# Refining a minibinder against tubulin-specific chaperone A

The target is tubulin-specific chaperone A from Cyanidiaceae: MDSKLGRELRIKLGVALRTAKDLDYYEKELVTLRMRIEEERKNGSDCLRQLQDVFSETEAMIPDARFRLQRATQELEVALNKASFAGAADESDTSRAEVLLQELRTKQLVR

The starting design is a 64-residue minibinder: DDEEEIEEKIDELEDAKDAVERRRRAFRQEILESGGGSNAAVATLRAFRRIWQFLRNALEVLES

The predicted pose of the binder on its target:
Amino acid sequence: MDSKLGRELRIKLGVALRTAKDLDYYEKELVTLRMRIEEERKNGSDCLRQLQDVFSETEAMIPDARFRLQRATQELEVALNKASFAGAADESDTSRAEVLLQELRTKQLVR
Amino acid sequence: DDEEEIEEKIDELEDAKDAVERRRRAFRQEILESGGGSNAAVATLRAFRRIWQFLRNALEVLES
């Protein structure tokens, strides 16, 4: 049915948006942690090892998030093209998808 | 048709994933404010990450 392609576009858009948000959050978290670790290193803190372990746990999320974002945007592009060609694409979903894809290319997070 | 049921399950899993991530972030913040935790505290943080990843994988199956 025509609604299948529109539904798939909406689902793939949601995946890409959520994945981009997750990656952005984890990258910002790493910046905060790096600053905190450097501060504690200068102060000779006894908690430095624990802070480094927390950093490693957050860092472990990055490669997976980058991979999932790359896949999610590729699938979004396919779903957008299919739905648009069939005339099944909602205008709001199309606009949001194009804005997201442009933002991600500008930030060099996807090809 | 099962399409609406799939969308409801996606919404439920997304809500659960967000709740787990909120708990993980809160626990991480508590560790940082206390000056770092023990190996047990880090293992708990890792467990939250694993649960989050499980829920995300389940979402990908439903959304594929």

The binder's two helices, joined by a loop, lie against a largely helical site. Binder glutamates meet target R7, R18, R68 and R71, while binder arginines meet target E29 and E57. Target Y25, Y26, V54 and M61 offer aromatic and nonpolar surface.

All structures and binding outcomes here are computed, and none has been measured. Each step swaps residues in the best design so far, called the reference, and compares the result with it.

## Step 1: E21R

The binder with E21R is predicted to bind better. Binder E21, in the first helix, hydrogen-bonded to target Y26, whereas the arginine lies against target Y25, and binder W52 gains contact with Y26. Arginine's long side chain and flat, charged tip may suit this aromatic patch. E21R is carried forward.

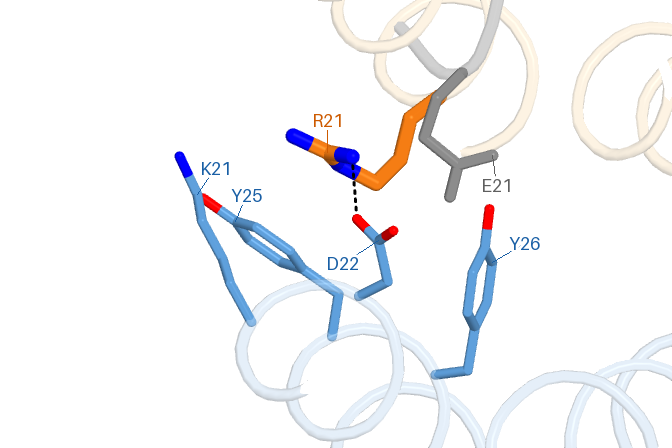
E21R near target Y25 and Y26, with the old side chain gray, the new one orange and target residues blue. In every panel, a dashed line is a polar contact in that particular model; the text follows the consensus of the predictions, so the two can differ.

## Step 2: E63R

Predicted affinity falls sharply with E63R. Near the end of the second helix, binder E63 touched target V15 and formed a salt bridge with target R18. The variant cannot be placed reliably, plausibly because the swap turns that attraction into repulsion.

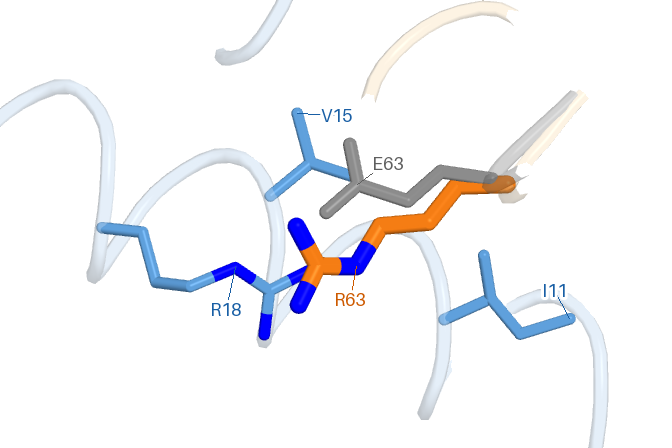
E63R laid onto the earlier design's pose, beside target I11, V15 and R18.

## Step 3: W52Y

W52Y is predicted to be severely damaging. Binder W52, midway along the second helix, rested against target D22, Y26 and M61 and hydrogen-bonded to Y26. With tyrosine, the binding position is uncertain. Its smaller ring may not fill the space that tryptophan occupies.

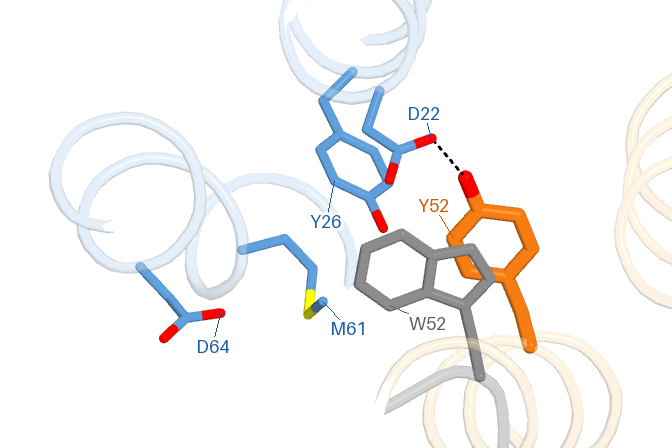
W52Y among target D22, Y26, M61 and D64.

## Step 4: R24A

The R24A variant scores below the reference. Binder R24 reached from the first helix to form a salt bridge with target E29, while the short, uncharged alanine makes no lasting contact. A new bridge from binder D18 to target K21 apparently does not compensate.

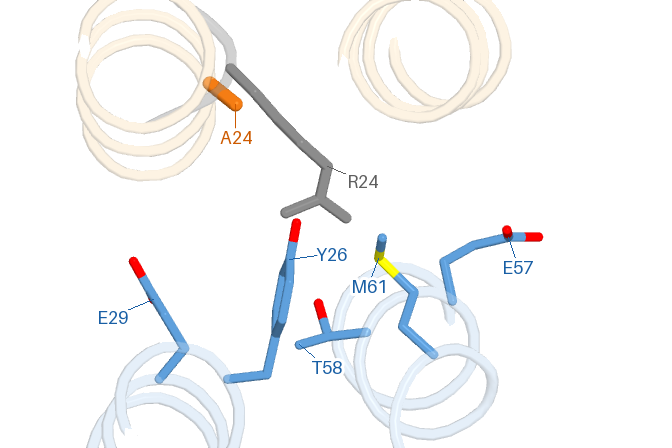
R24A near target Y26, E29, E57, T58 and M61.

## Step 5: E3H

With E3H, the binder is predicted to bind worse. Binder E3, at the start of the first helix, paired with target R7. Histidine, which lacks the negative charge, keeps no steady hold there, and binder N57 also loses its hydrogen bond to target R68. Even this peripheral charge pair seems to contribute.

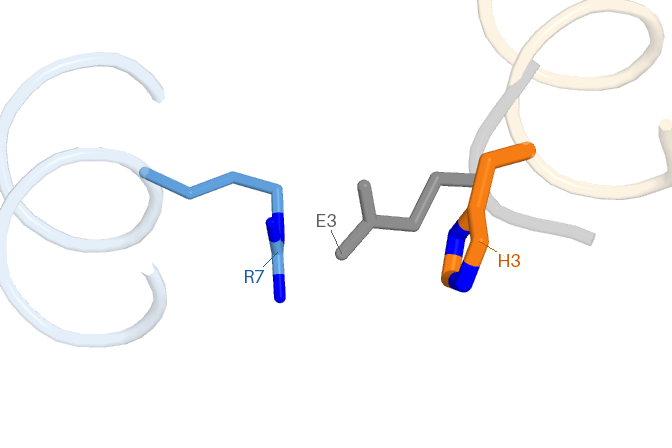
E3H beside target R7.

## Step 6: R24M

R24M is predicted to be damaging, and the variant's placement is doubtful. Methionine retains much of arginine's length but cannot form its salt bridge with target E29. Together with the alanine result, this suggests that binder position 24 needs charge as well as reach.

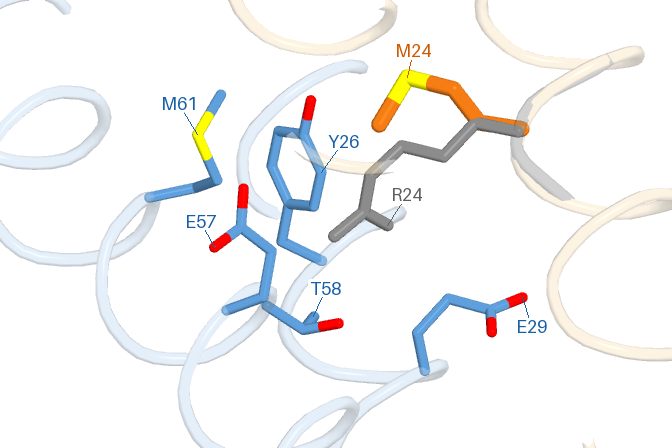
R24M near target Y26, E29, E57, T58 and M61.

## Step 7: E33K

Predicted affinity falls with E33K. Neither residue at this position, late in the binder's first helix, makes steady contact with the target. Elsewhere, binder R56 gains a salt bridge with target D64, and binder N57 loses its hydrogen bond to target R68. These shifts do not clearly explain the result.

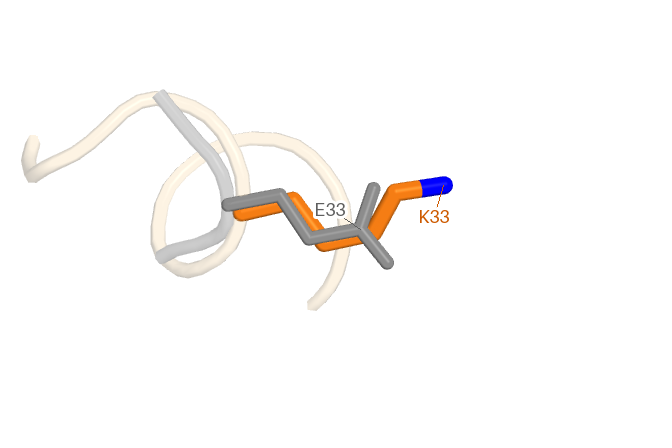
E33K, with no target residue close enough to be drawn.

## Step 8: R24M and G37D

Together, R24M and G37D score below the reference. Binder M24 only grazes target Y25, and the salt bridge with target E29 is gone. In the loop, binder G37 made a backbone hydrogen bond to target Q50 that aspartate does not keep, although binder S38 now touches Q50. R24M was already unfavorable alone, so the effect of G37D remains unclear.

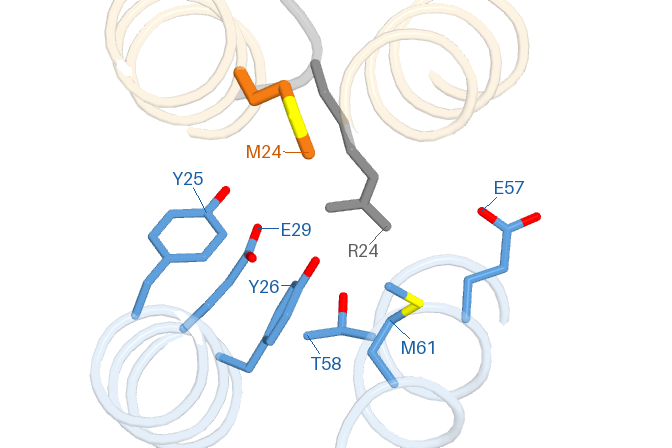
R24M in the double swap, near target Y25, Y26, E29, E57, T58 and M61.

## Step 9: G35W

The binder carrying G35W is predicted to bind far worse. Binder G35, in the loop, made only glancing contact with target C47, and the variant has no dependable docking position. Tryptophan's bulk may be hard to accommodate in this turn.

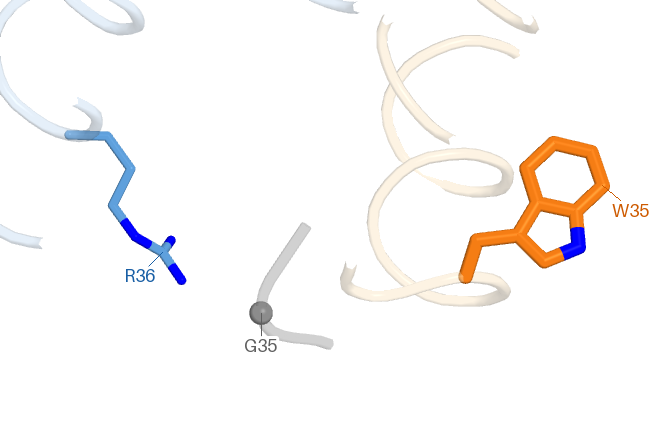
G35W laid onto the earlier design's pose, near target R36.

## Step 10: E60R

E60R brings a steep fall in predicted affinity. From the second helix, binder E60 formed salt bridges with target R68 and R71. The variant's position on the target is unresolved, but another positive charge beside those arginines would probably be repelled.

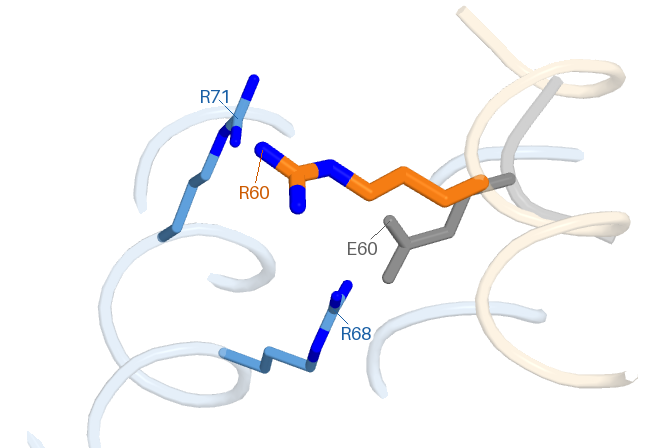
E60R beside target R68 and R71.

## Step 11: G35P

G35P is predicted to be advantageous. Where binder G35 brushed target C47, proline lightly touches target D46 and Q50. Binder L45 regains a contact with target E57 that it lost in step 1, although binder E14 moves near the like-charged target D22. Proline may help by stiffening the loop without tryptophan's bulk. G35P joins the reference.

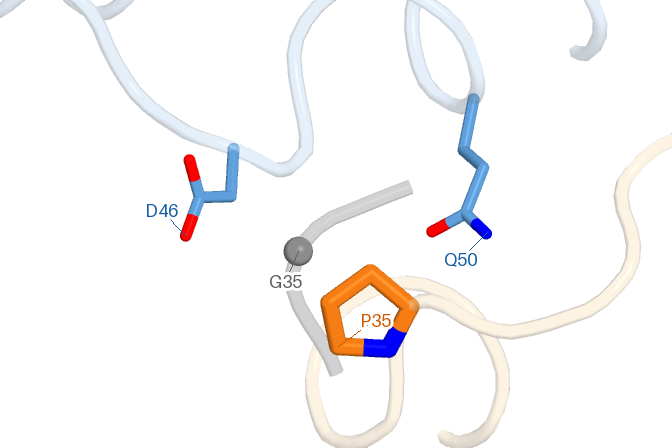
G35P near target D46 and Q50, with the old binder laid onto the new pose.

## Step 12: L32I and R56K

Predicted affinity rises when L32I and R56K are combined. In the first helix, binder L32 touched target C47 and L51, and isoleucine retains only L51. In the second, binder R56 bridged to target D22 and D64 but lay close to the positive target R68. Lysine keeps the D22 bridge and still touches R68, gives up D64 and A65, and hydrogen-bonds to target T19.

Binder Q53 now meets target D64, and binder E14 no longer crowds target D22. Reduced repulsion may explain the gain, but neither swap can be credited alone. Both are carried forward.

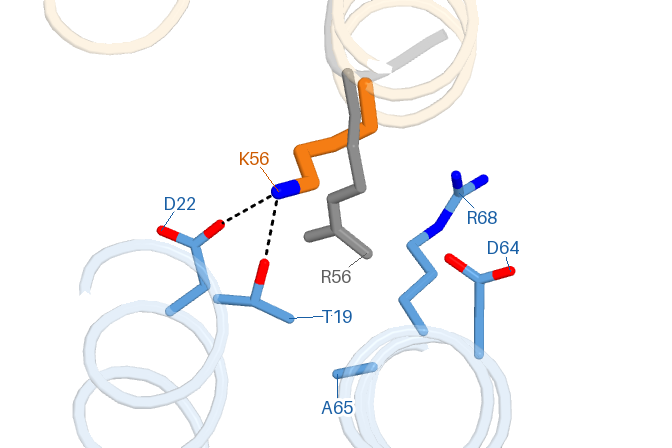
R56K among target T19, D22, D64, A65 and R68.

## Step 13: R22D

R22D scores above the reference. Binder position 22, in the first helix, has no steady target contact before or after, so any effect is probably indirect. Binder W52 trades target Y26 for target A65 and R68, though the contacts do not show why. R22D is kept.

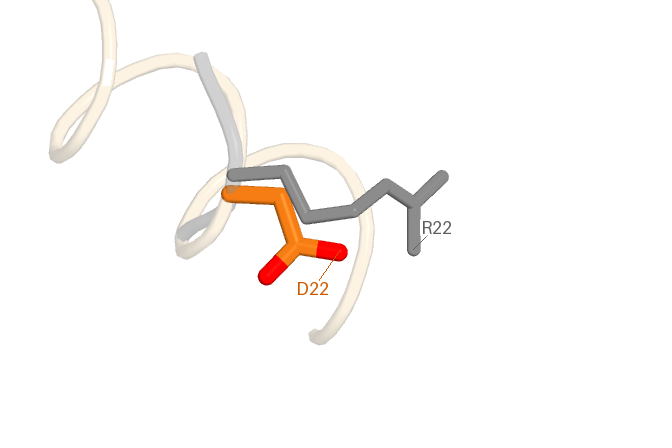
The binder's R22D swap, with no target residue close enough to be drawn.

## Step 14: R25H

R25H is predicted to be tolerated, with essentially no change in affinity. Binder R25, in the first helix, hydrogen-bonded to target Y25, which the shorter histidine merely skims. That bond therefore seems to contribute little. The reference retains arginine.

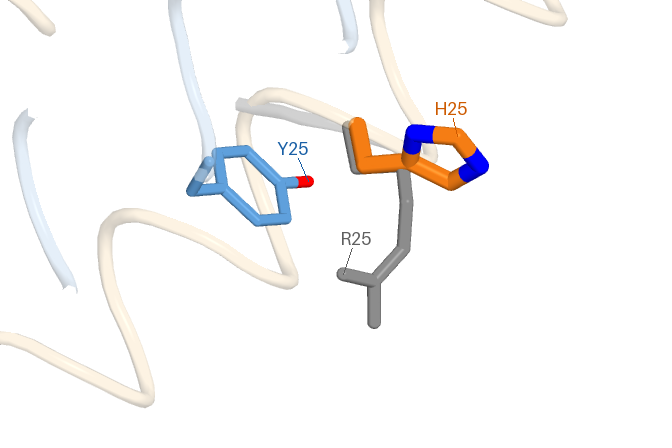
R25H beside target Y25.

## Step 15: R46Y

The R46Y variant scores far below the reference. Binder R46, in the second helix, formed a salt bridge with target E57. The variant cannot be positioned with confidence, perhaps because a neutral ring is a poor replacement for a flexible positive side chain on this acidic patch.

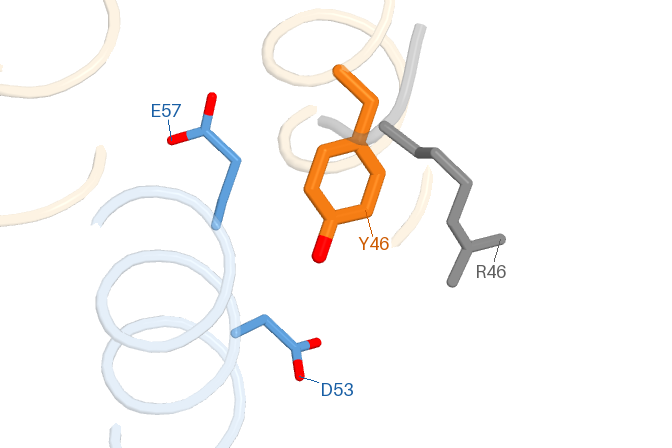
R46Y near target D53 and E57.

## Step 16: W52Y

On the current reference, W52Y is again predicted to bind far worse. Binder W52 spanned target D22, M61, A65 and R68. Tyrosine touches M61 and hydrogen-bonds to D22, but misses A65 and R68. Binder K17 also loses its bridge to target D22 and nears the like-charged target R18, while binder R24 lets go of target E29 and T58. The larger ring may help seat both helices.

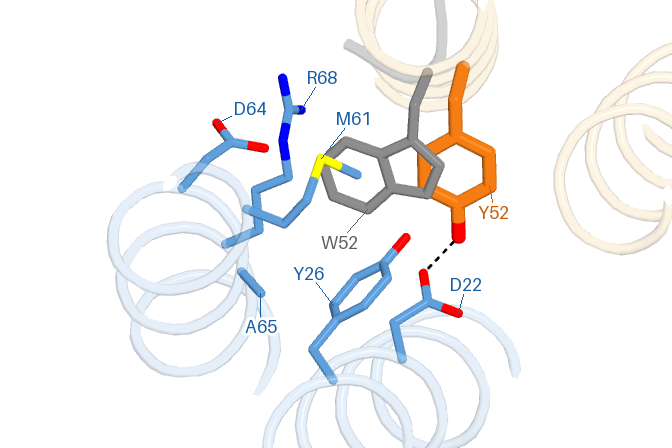
W52Y among target D22, Y26, M61, D64, A65 and R68.

## Step 17: E63R

Retested here, E63R is predicted to be severely damaging. Binder E63 made a backbone hydrogen bond to target K12, touched target V15 and paired with target R18. As in step 2, no reliable arrangement emerges with arginine, consistent with a charge clash on this basic surface.

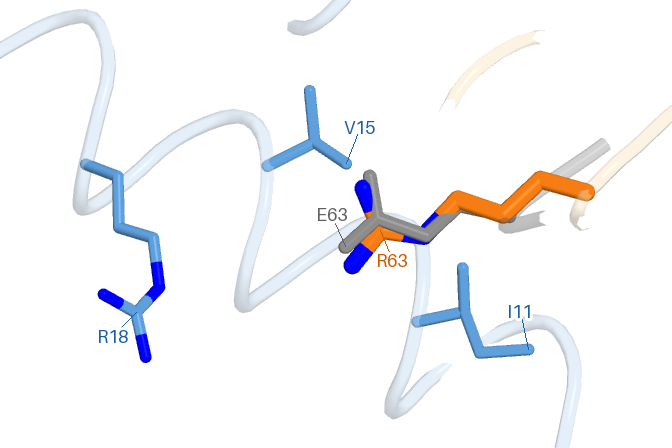
E63R near target I11, V15 and R18.

## Step 18: E60D

Predicted affinity falls with E60D. Aspartate preserves the salt bridges to target R68 and R71, but binder W52 slips from target A65 and R68 back to Y26, and binder K56 loses its hydrogen bond to target T19. The shorter side chain may hold its partners only by pulling the helix out of place.

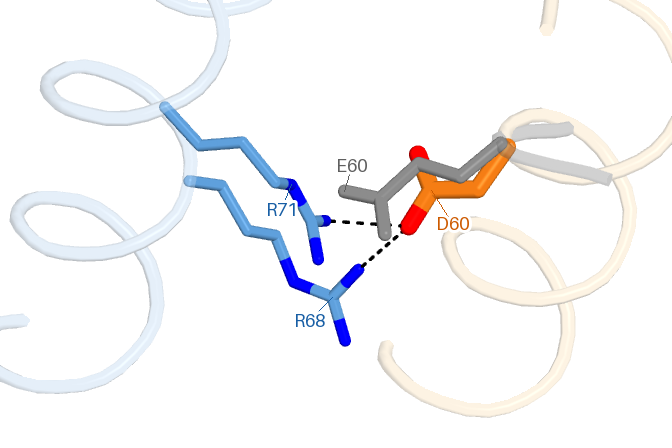
E60D beside target R68 and R71.

## The resulting design

The best design carries E21R, R22D, L32I, G35P and R56K. It is predicted to bind far better than the start, with a confidently modelled interface.

Its sequence is: DDEEEIEEKIDELEDAKDAVRDRRRAFRQEIIESPGGSNAAVATLRAFRRIWQFLKNALEVLES

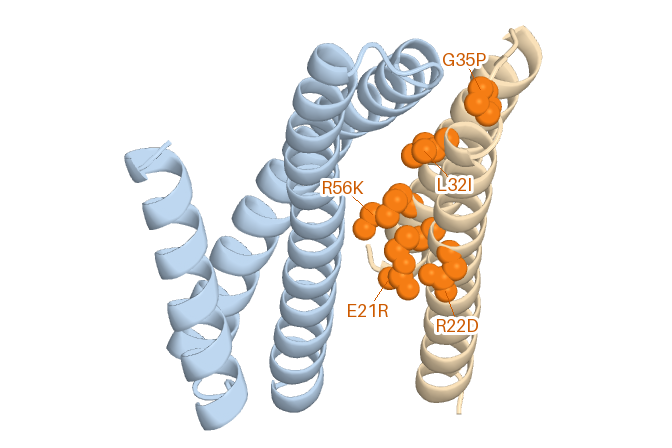
The whole final complex, with the target pale blue, the binder pale orange and side chains that differ from the start as orange spheres.

## What this target wants from a binder

The predictions favor charges matched to each patch. Binder E3 faces target R7, E63 faces target R18, and E60 faces target R68 and R71, where glutamate's length appears to matter too. Binder R24 and R46 supply positive partners for target E29 and E57. Binder R28 and R49 reach the same acidic residues but were not varied.

Between these patches, the predictions favor tryptophan at binder position 52, against target M61 and its neighbors, and arginine at 21, against target Y25. Compact proline suits the loop at 35, and aspartate at 22 is preferred without any direct contact. Binder I32 and K56 are supported only as a pair, while position 25 accepts arginine or histidine.

The swaps predicted to cost most are charge reversals at binder positions 60 and 63, tyrosine at 46 or 52, and tryptophan at 35. Removing the charge at 3 or 24, or placing lysine at 33, is also best avoided.